The target is the preprotein translocase subunit SecB from an unclassified Psychrobacter.

Target sequence: MKHHPIQLKSIQIKKLYLEVFNKSLSDKEDFDVDLQFKIGSKLPEDNKDIIIVNFICNVQKVEGFQIEVNLFGIFEIEGEFPRDKVEHWAHHNAPLILLPYVRENVASLCVRSDLDFHLPLIEVPTFRYEK

Starting minibinder: DLVEFIKELLKAAGAKVYKSRDGDEENYKFIIYDKETNTIIIYPISVYYERDDDDDDDDDELYLVIDIRYIIIKLN

Predicted complex (target, then binder):
């Protein structure tokens, strides 16, 4: 029996994109990176127990590289959950569940192109733990 | 909540936060001074909603957008 009434059932990759424009500029640490998260939600009218959450991550380092990871998660409401709060949950909480998958795909693309880039949601504390 | 998670991480890193609002868009600047490198690091963050405006009249595609920029300014 699951703890949370809304459970992730599947993840589908819609787009994985990487383009390296200049490898030496891509490895420099002295210029800006633009990061955009777009989180979409869809509540199918003919099945109100399904929530589709689209997580689109764009990373651009000017003149260096560009990455897009576009995936969506299919969630199912298996227990009691306030229906007037589903859309908010899909935009604000579901992305926390999907973020590790987005991060893994970004890392995979970077490894394949020998890029020394990590998704920079603050290197300071929370993405480093022993185990 | 992803937005709050990002804000708390930056505050824990010692950032000063400046908030403003432009219509329905929330804007933040998180500013960290790195004394060892004499460097200012700025994270401008914009949070807003965006609706897909293709010729689809359905109201089923609302996007929460979080724009994060990472700007480094070296001081003399």

All structures and binding outcomes here are computational estimates, and none has been measured.

Introducing Asp1Val + Tyr48Ala + Ile68Thr into the binder sharply decreases its predicted affinity, so the starting design stays. In that design, Asp1 rests on target His92, Tyr48 grazes target Gln36, and Ile68, on the binder's fourth strand, lies against target Leu35 and Leu121. The variant cannot be placed reliably on the target. A small, polar threonine may suit the two leucines poorly, but its effect is not isolated.

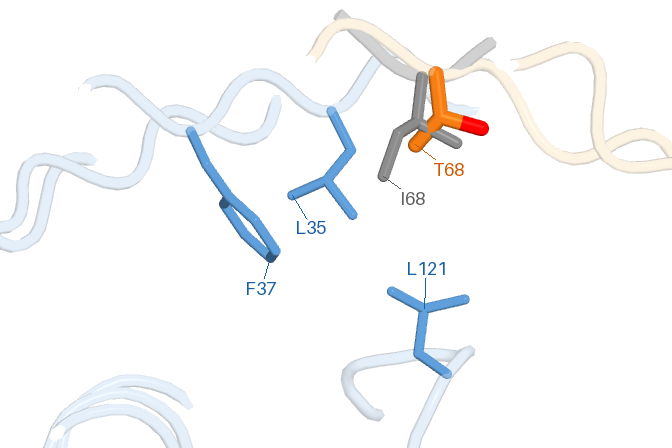
Ile68Thr is shown with the old side chain in gray, the new one in orange, and target Leu35, Phe37 and Leu121 in blue. Throughout, dashed lines are the polar contacts of just the one model drawn; the text counts only contacts that most of the models share.

What Phe5Ser + Leu64Met + Val65Trp + Ile66Gln does to predicted binding is reduce it greatly, and the starting design is again kept. Phe5, on the binder's first helix, had touched target Leu96. Leu64 and Ile66 had paired backbones with target Ile39 and Phe37, while Val65 lay against target Gln36 and Lys38. No dependable complex emerges, perhaps because polar residues at 5 and 66 and extra bulk at 65 disturb helix and strand together.

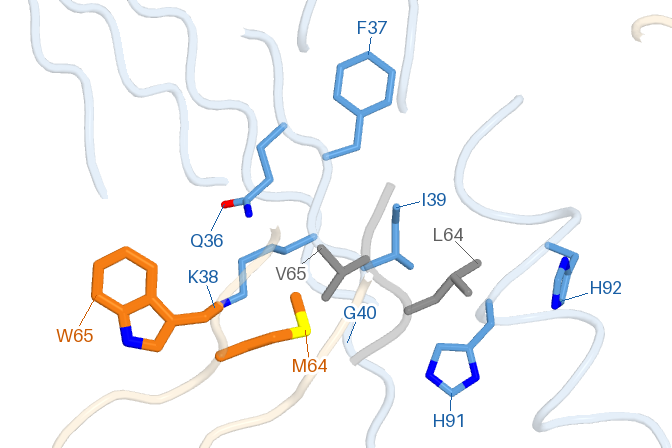
Leu64Met + Val65Trp is laid onto the earlier design's pose, beside target Gln36, Phe37, Lys38, Ile39, His91 and His92.

For Thr37Arg + Asp58Glu + Tyr70Ile, computed binding is higher, and this becomes the best design so far. Binder loop positions 37 and 58 make no lasting contact before or after. Ile70 keeps the tyrosine's backbone hydrogen bond to target Val33 and adds side-chain packing against target Val33 and Pro120. A branched aliphatic group suits that nonpolar patch, making it the likeliest source of the gain, though it is not tested alone.

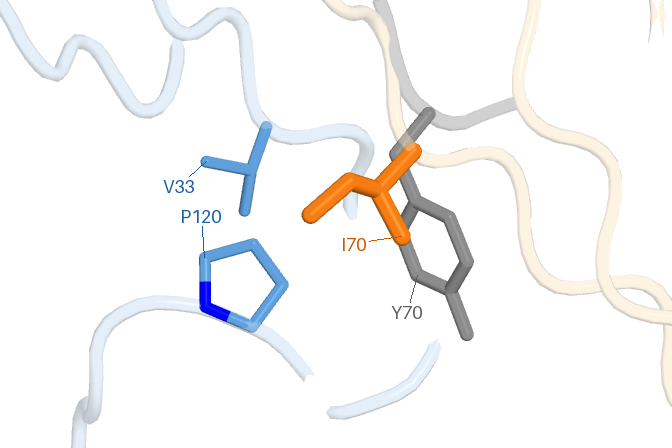
Tyr70Ile is shown with target Val33 and Pro120.

Benchmarked against the best design so far, Phe5Met + Glu50Arg + Ile66His + Ile68Asp ranks far lower for predicted binding and is dropped. It replaces the side chains that met target Leu96, Lys38, Phe37 and Leu35, respectively, and yields no trustworthy pose. The two strand substitutions are the main suspects, since burying polar or charged groups against phenylalanine and leucine costs them their hydration with little in return.

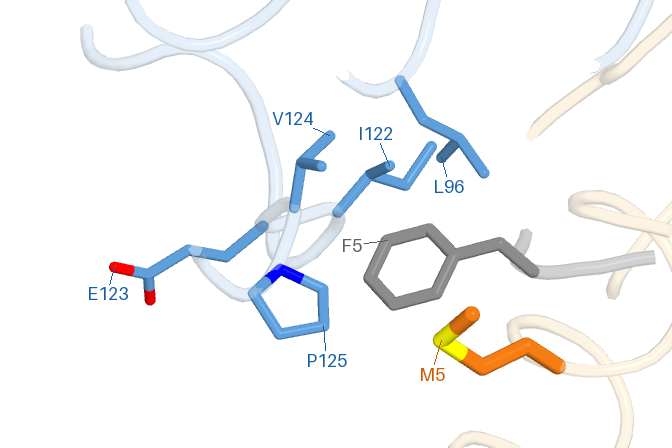
Phe5Met is overlaid on the earlier design's pose, with target Leu96 and Ile122 through Pro125.

Introducing Leu2Phe + Arg37His + Ile72Lys leaves predicted affinity about unchanged, and the variant is not kept. Leu2 touches target Pro95 and Leu96, while the larger Phe2 also reaches target Phe37, Phe55 and Leu99. Binder Lys72 forms a salt bridge with target Glu29, and binder position 37 still has no stable partner. The added contacts do not explain the flat result.

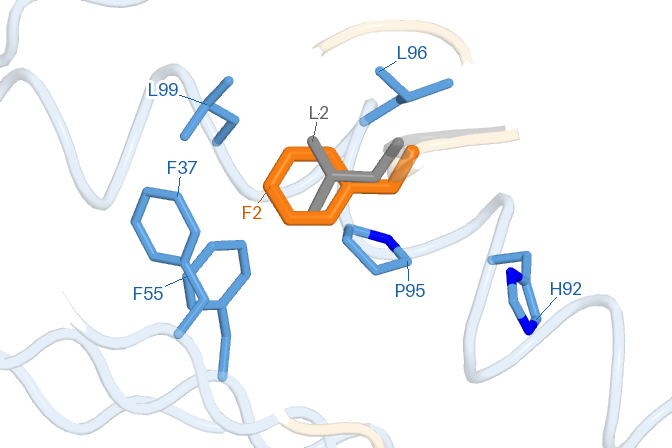
Leu2Phe is shown among target Phe37, Phe55, His92, Pro95, Leu96 and Leu99.

What Leu9Phe + Tyr49Phe + Arg69Glu + Ile70Val does to modelled binding is essentially nothing, so it is set aside. Phe9 extends the helix's contact from target Leu121 to Pro120 and Glu123. Against that, Phe49 lacks the hydrogen bond to target His92, Val70 loses the packing on target Val33 and Pro120, and Glu69 puts negative charge beside target Asp32 and Asp34, where arginine formed salt bridges. Gains and losses may cancel, or these polar contacts may count for little.

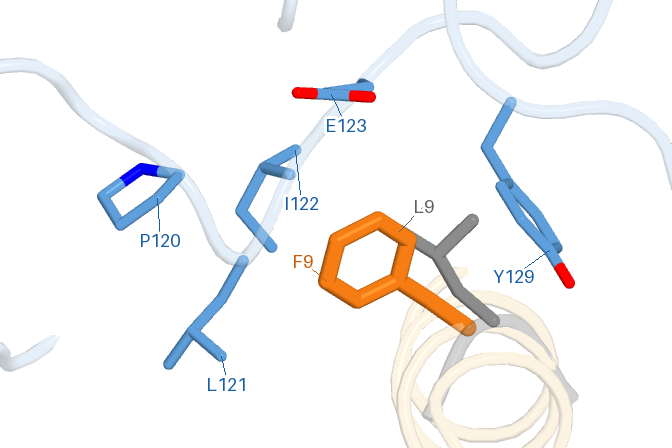
Leu9Phe is shown with target Pro120 through Glu123 and Tyr129.

For Leu2Phe + Leu9Thr + Glu61Val + Ile72Val, predicted binding is higher, and all four substitutions are carried forward. Phe2 fills a hydrophobic pocket of target Phe37, Ile39, Phe55, Pro95, Leu96 and Leu99. Thr9 keeps the contact with target Leu121 and adds Val124, and Val61 settles on target Gly40, where glutamate had no hold. Binder Tyr63 gains a hydrogen bond to target Asn54, while binder Glu50 loses its salt bridge. Since the previous Phe2 variant brought no gain, the accompanying substitutions probably matter.

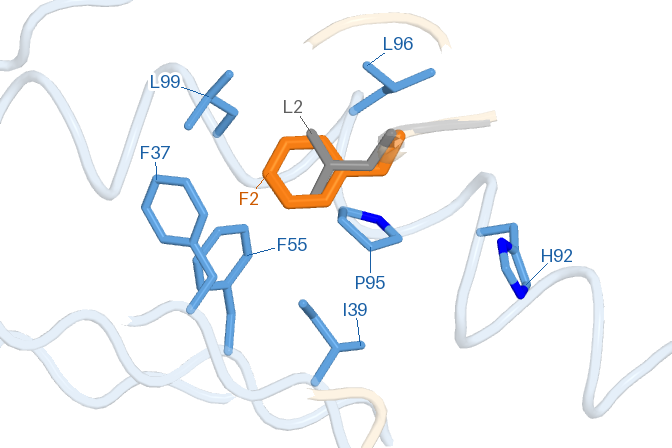
Leu2Phe is shown with target Phe37, Ile39, Phe55, His92, Pro95, Leu96 and Leu99.

Compared with the best design so far, Asp59Gln + Leu64Ile + Arg69Lys ranks about equally for computed binding and is not adopted. Gln59 touches target Lys42 as aspartate did, and Lys69 preserves the salt bridge to target Asp34. Ile64 retains its backbone bond to target Ile39 and adds packing there, while the binder's helix loses contact with target Leu99 and Val124. Largely conserved chemistry on the strand fits the even result.

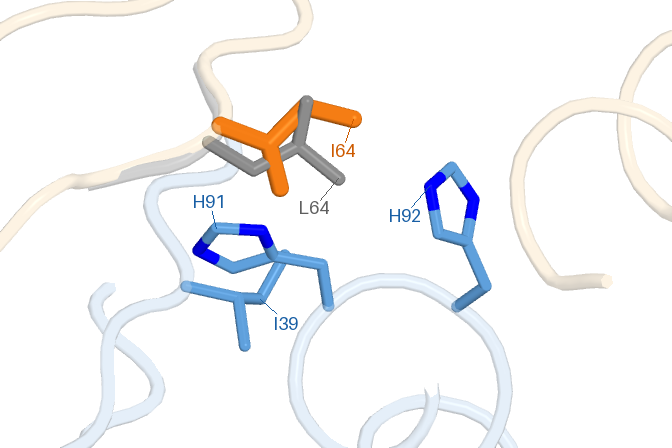
Leu64Ile is shown with target Ile39, His91 and His92.

Introducing Phe5Met + Asp56Ser + Asp57Glu increases predicted affinity, giving a new best design so far. Met5 touches target Leu96 just as phenylalanine did, and neither loop residue engages the target. Elsewhere, binder Tyr43 and Ile68 gain contact with target Leu121, and binder Glu50 regains its salt bridge to target Lys38. A flexible methionine may let the neighbouring residues settle better. Its presence here also suggests that the earlier Met5 variant suffered from its other substitutions.

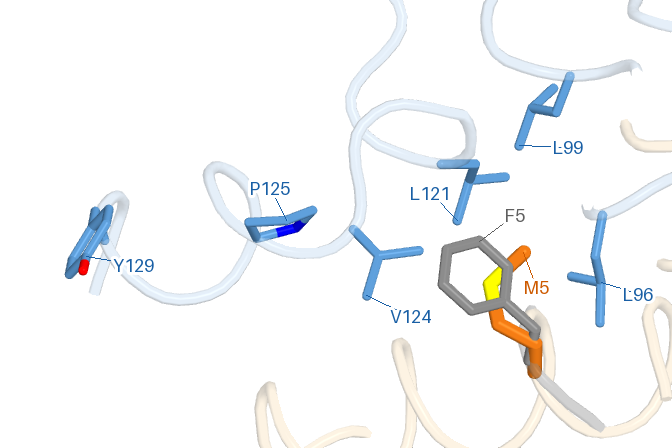
Phe5Met is shown with target Leu96, Leu99, Leu121, Val124, Pro125 and Tyr129.

The predicted effect of Glu36Ser + Asp67Asn + Ile68Met on binding is negligible, and the design stays as it is. Binder position 36 remains unengaged. Asn67 keeps the hydrogen bond to target Gln36, which apparently needs no charge. Met68 holds its backbone bond and packing with target Leu35 but loses target Phe37 and Leu121, so another nonpolar side chain seems tolerable here.

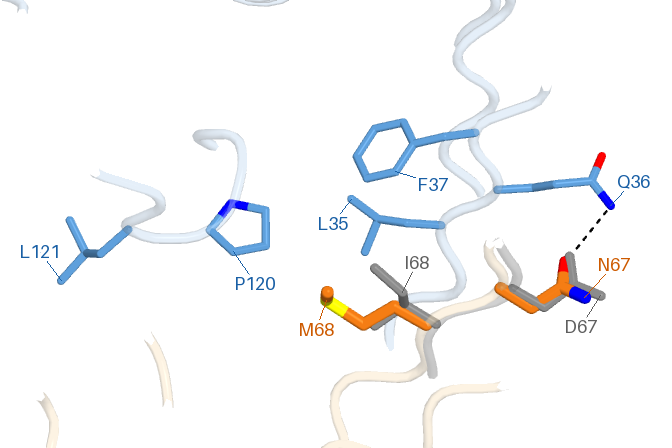
Asp67Asn + Ile68Met is shown with target Leu35, Gln36, Phe37, Pro120 and Leu121.

For Met5Thr + Arg37Tyr + Glu50Asp, modelled binding is steady, and nothing is carried forward. Thr5 still reaches target Leu96. Tyr37 gives up a salt bridge that binder Arg37 has by now formed with target Glu29, and the shorter Asp50 no longer reaches target Lys38. Either these charge pairs contribute little, or new helix contacts with target Leu121 and Ile122 make up for them.

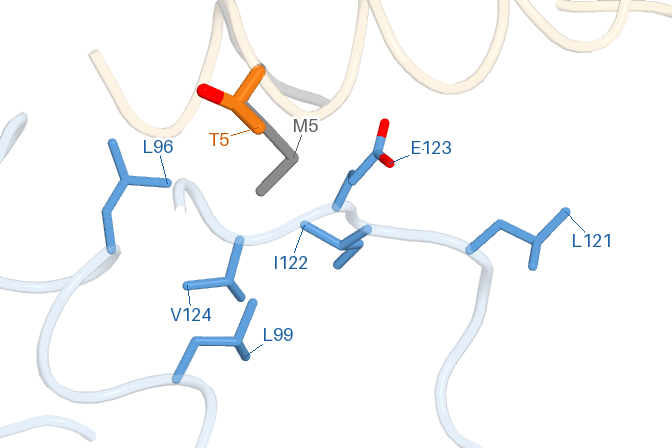
Met5Thr is shown with target Leu96, Leu99 and Leu121 through Val124.

Set against the best design so far, Phe2Gln + Ile66Thr + Ile68Tyr ranks far lower for predicted binding and is discarded. Gln2 keeps none of phenylalanine's pocket contacts, and Thr66 retains its backbone bond to target Phe37 but no longer packs there. The binder shifts, with Tyr68 reaching target Ile122 and Pro125 while Asp1 and Met5 leave target His92 and Leu96. Losing hydrophobic anchors plausibly releases the start of the helix, although the bulky tyrosine may contribute.

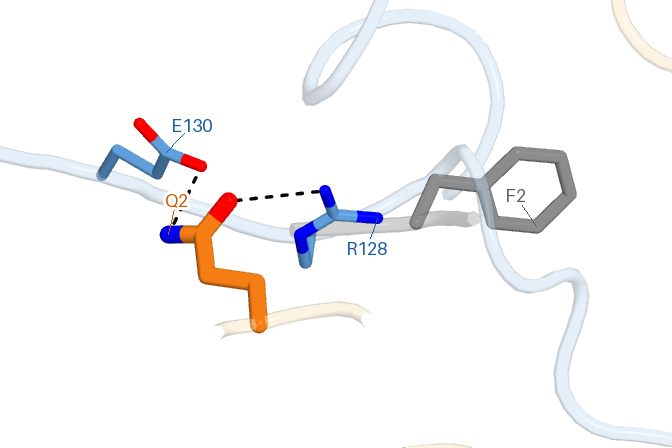
Phe2Gln is shown with the old binder laid onto the new pose, near target Arg128 and Glu130.

Introducing Glu50Arg + Asp52Gly + Asp55Glu + Lys74Pro raises computed affinity, and this becomes the best design so far. Arg50 trades a salt bridge with target Lys38 for a nearby like charge, normally a penalty, and the other three new residues make no persistent contact. However, binder Asp54 now pairs with target Lys38, and binder Ser56 makes backbone hydrogen bonds to target Lys14 and Asn70. The gain may come from a rearranged loop, perhaps helped by the flexibility of Gly52.

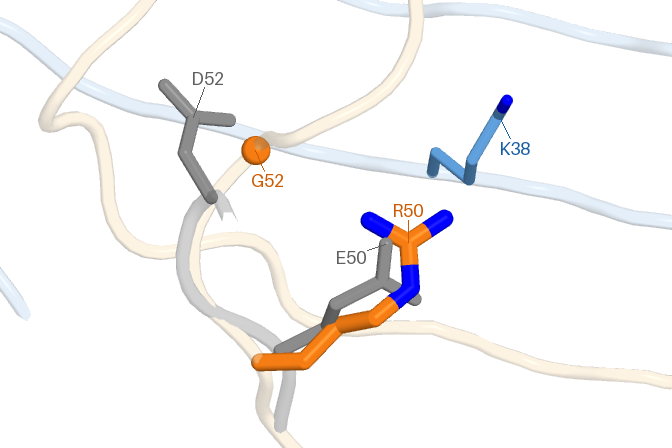
Glu50Arg + Asp52Gly is shown with target Lys38.

What Met5Phe + Val61Ile + Asp67Asn + Ile70Val does to predicted binding is reduce it, so it is not kept. Phe5 touches target Pro125 as well as Leu96, and Asn67 still bonds to target Gln36. Ile61 loses target Ser41, and Val70 again loses the packing on target Val33 and Pro120. Asn67 and Val70 each appeared in a neutral variant, so the decline may reflect positions 5 and 61, or a loss at 70 that nothing now offsets.

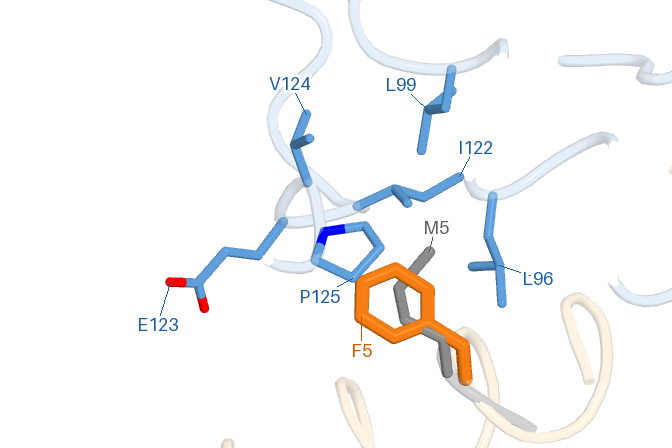
Met5Phe is shown with target Leu96, Leu99 and Ile122 through Pro125.

For Phe2Arg + Ala12Arg + Tyr48Trp + Ile68Met, expected binding is much lower, and the variant is dropped. Arg2 does not occupy the pocket, the binder moves, and Asp1 and Met5 again part from target His92 and Leu96. Arg12 and Trp48 find no stable partner, while Met68 keeps its contacts with target Leu35 and Phe37. As Met68 was tolerated before, replacing the pocket's aromatic ring with a charged group is the most plausible cause.

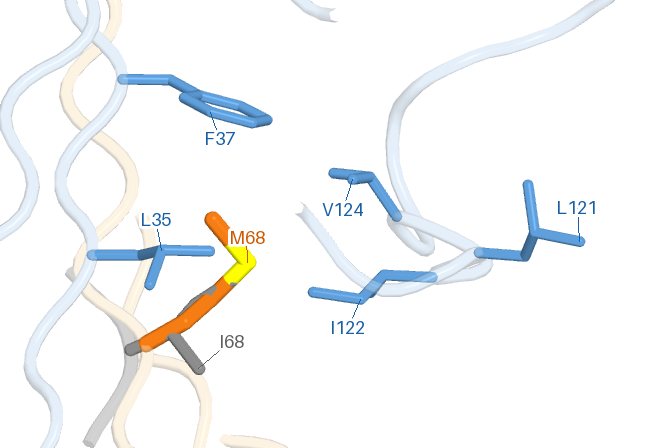
Ile68Met is shown with target Leu35, Phe37, Leu121, Ile122 and Val124.

Benchmarked against the best design so far, Val17Ala + Glu25Ile + Thr39Glu ranks about equally for predicted binding and is left behind. These positions lie on the binder's first three strands, and none had a regular target contact. Binder Glu39 comes near the like-charged target Glu29, with no evident cost.

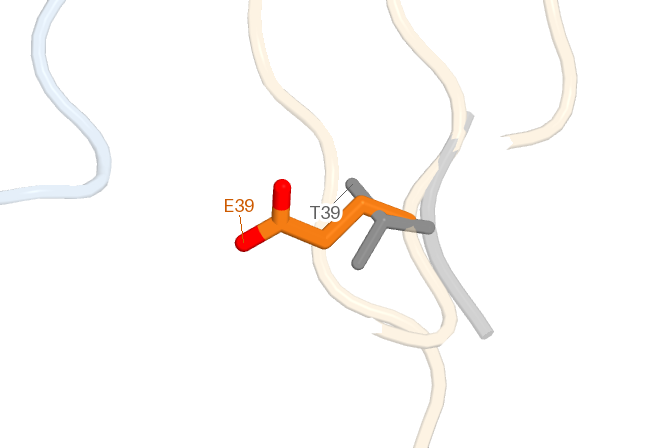
Thr39Glu is shown with no target residue close enough to be drawn.

Introducing Asp1Trp + Ile66Val + Arg69Thr + Ile70Val greatly decreases modelled affinity, and the variant is rejected. Asp1 had both bonded to and packed against target His92; Trp1 makes a backbone bond there but leans on target Asn93 and Leu96. Val66 still touches target Phe37, Thr69 replaces the salt bridge to target Asp34 with a hydrogen bond, and Val70 loses its side-chain packing. Several small losses may add up, but the contacts do not fully explain so large a drop.

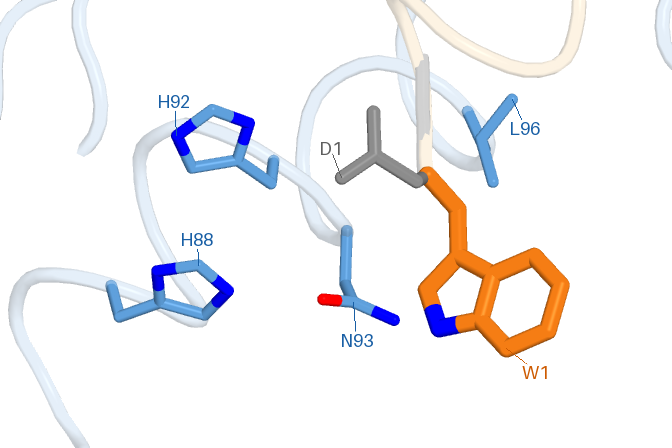
Asp1Trp is shown with target His88, His92, Asn93 and Leu96.

What Glu4Asp + Thr39Glu + Asp60Gly does to computed binding is essentially nothing, and it is not adopted. None of these binder positions, in helix, strand and loop respectively, holds a target contact before or after. Binder Val61 loses touch with target Ser41, apparently a minor interaction.

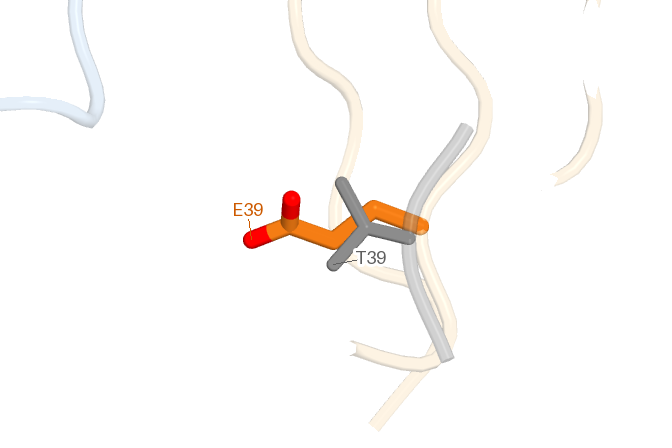
Thr39Glu is shown in this variant, with no target residue within drawing distance.

The best design overall is the one completed by Glu50Arg + Asp52Gly + Asp55Glu + Lys74Pro. It also carries Leu2Phe, Phe5Met, Leu9Thr, Thr37Arg, Asp56Ser, Asp57Glu, Asp58Glu, Glu61Val, Tyr70Ile and Ile72Val. Its predicted binding is far better than that of the starting design, and its interface is modelled with confidence.

Final sequence: DFVEMIKETLKAAGAKVYKSRDGDEENYKFIIYDKERNTIIIYPISVYYRRGDDESEEDDVLYLVIDIRIIVIPLN

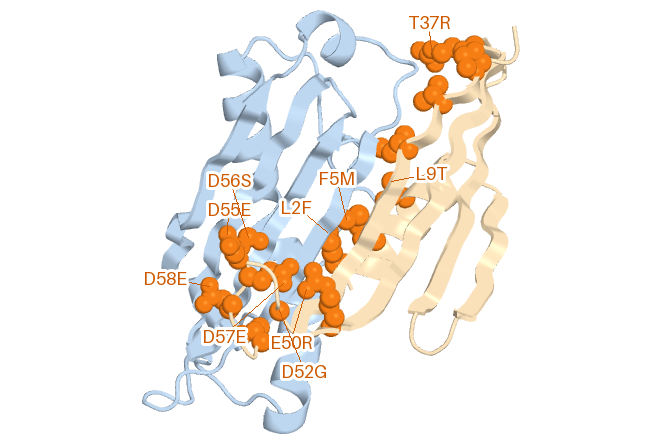
The final complex is shown with the target in pale blue, the binder in pale orange, and side chains that differ from the start as orange spheres.

The predictions favor a binder that pairs a strand with target Val33 through Ile39 and sets a helix against the adjoining hydrophobic surface. Because substitutions always came in groups, preferences at single positions are inferences. On the strand, isoleucines at binder positions 66, 68 and 70 cover target Phe37, Leu35, Val33 and Pro120, with methionine tolerated at 68. On the helix, position 2 needs a large hydrophobic side chain, with phenylalanine filling the pocket more fully than leucine, and position 5 does well with methionine or threonine. Binder Asp1 and Leu64 are worth retaining against target His92.

Around this core, the models favor valine at binder position 61, a hydrogen-bonding side chain at 67, and an acidic loop whose Asp54, Glu57 and Glu58 can meet target Lys38 and Lys14. Salt bridges from binder positions 37, 50 and 69 appear dispensable. The changes to avoid are those that accompany the largest predicted losses: polar or charged residues at binder positions 2, 66 or 68, hydrophobic replacements for Asp1, and the shortening of several side chains along the paired strand at once.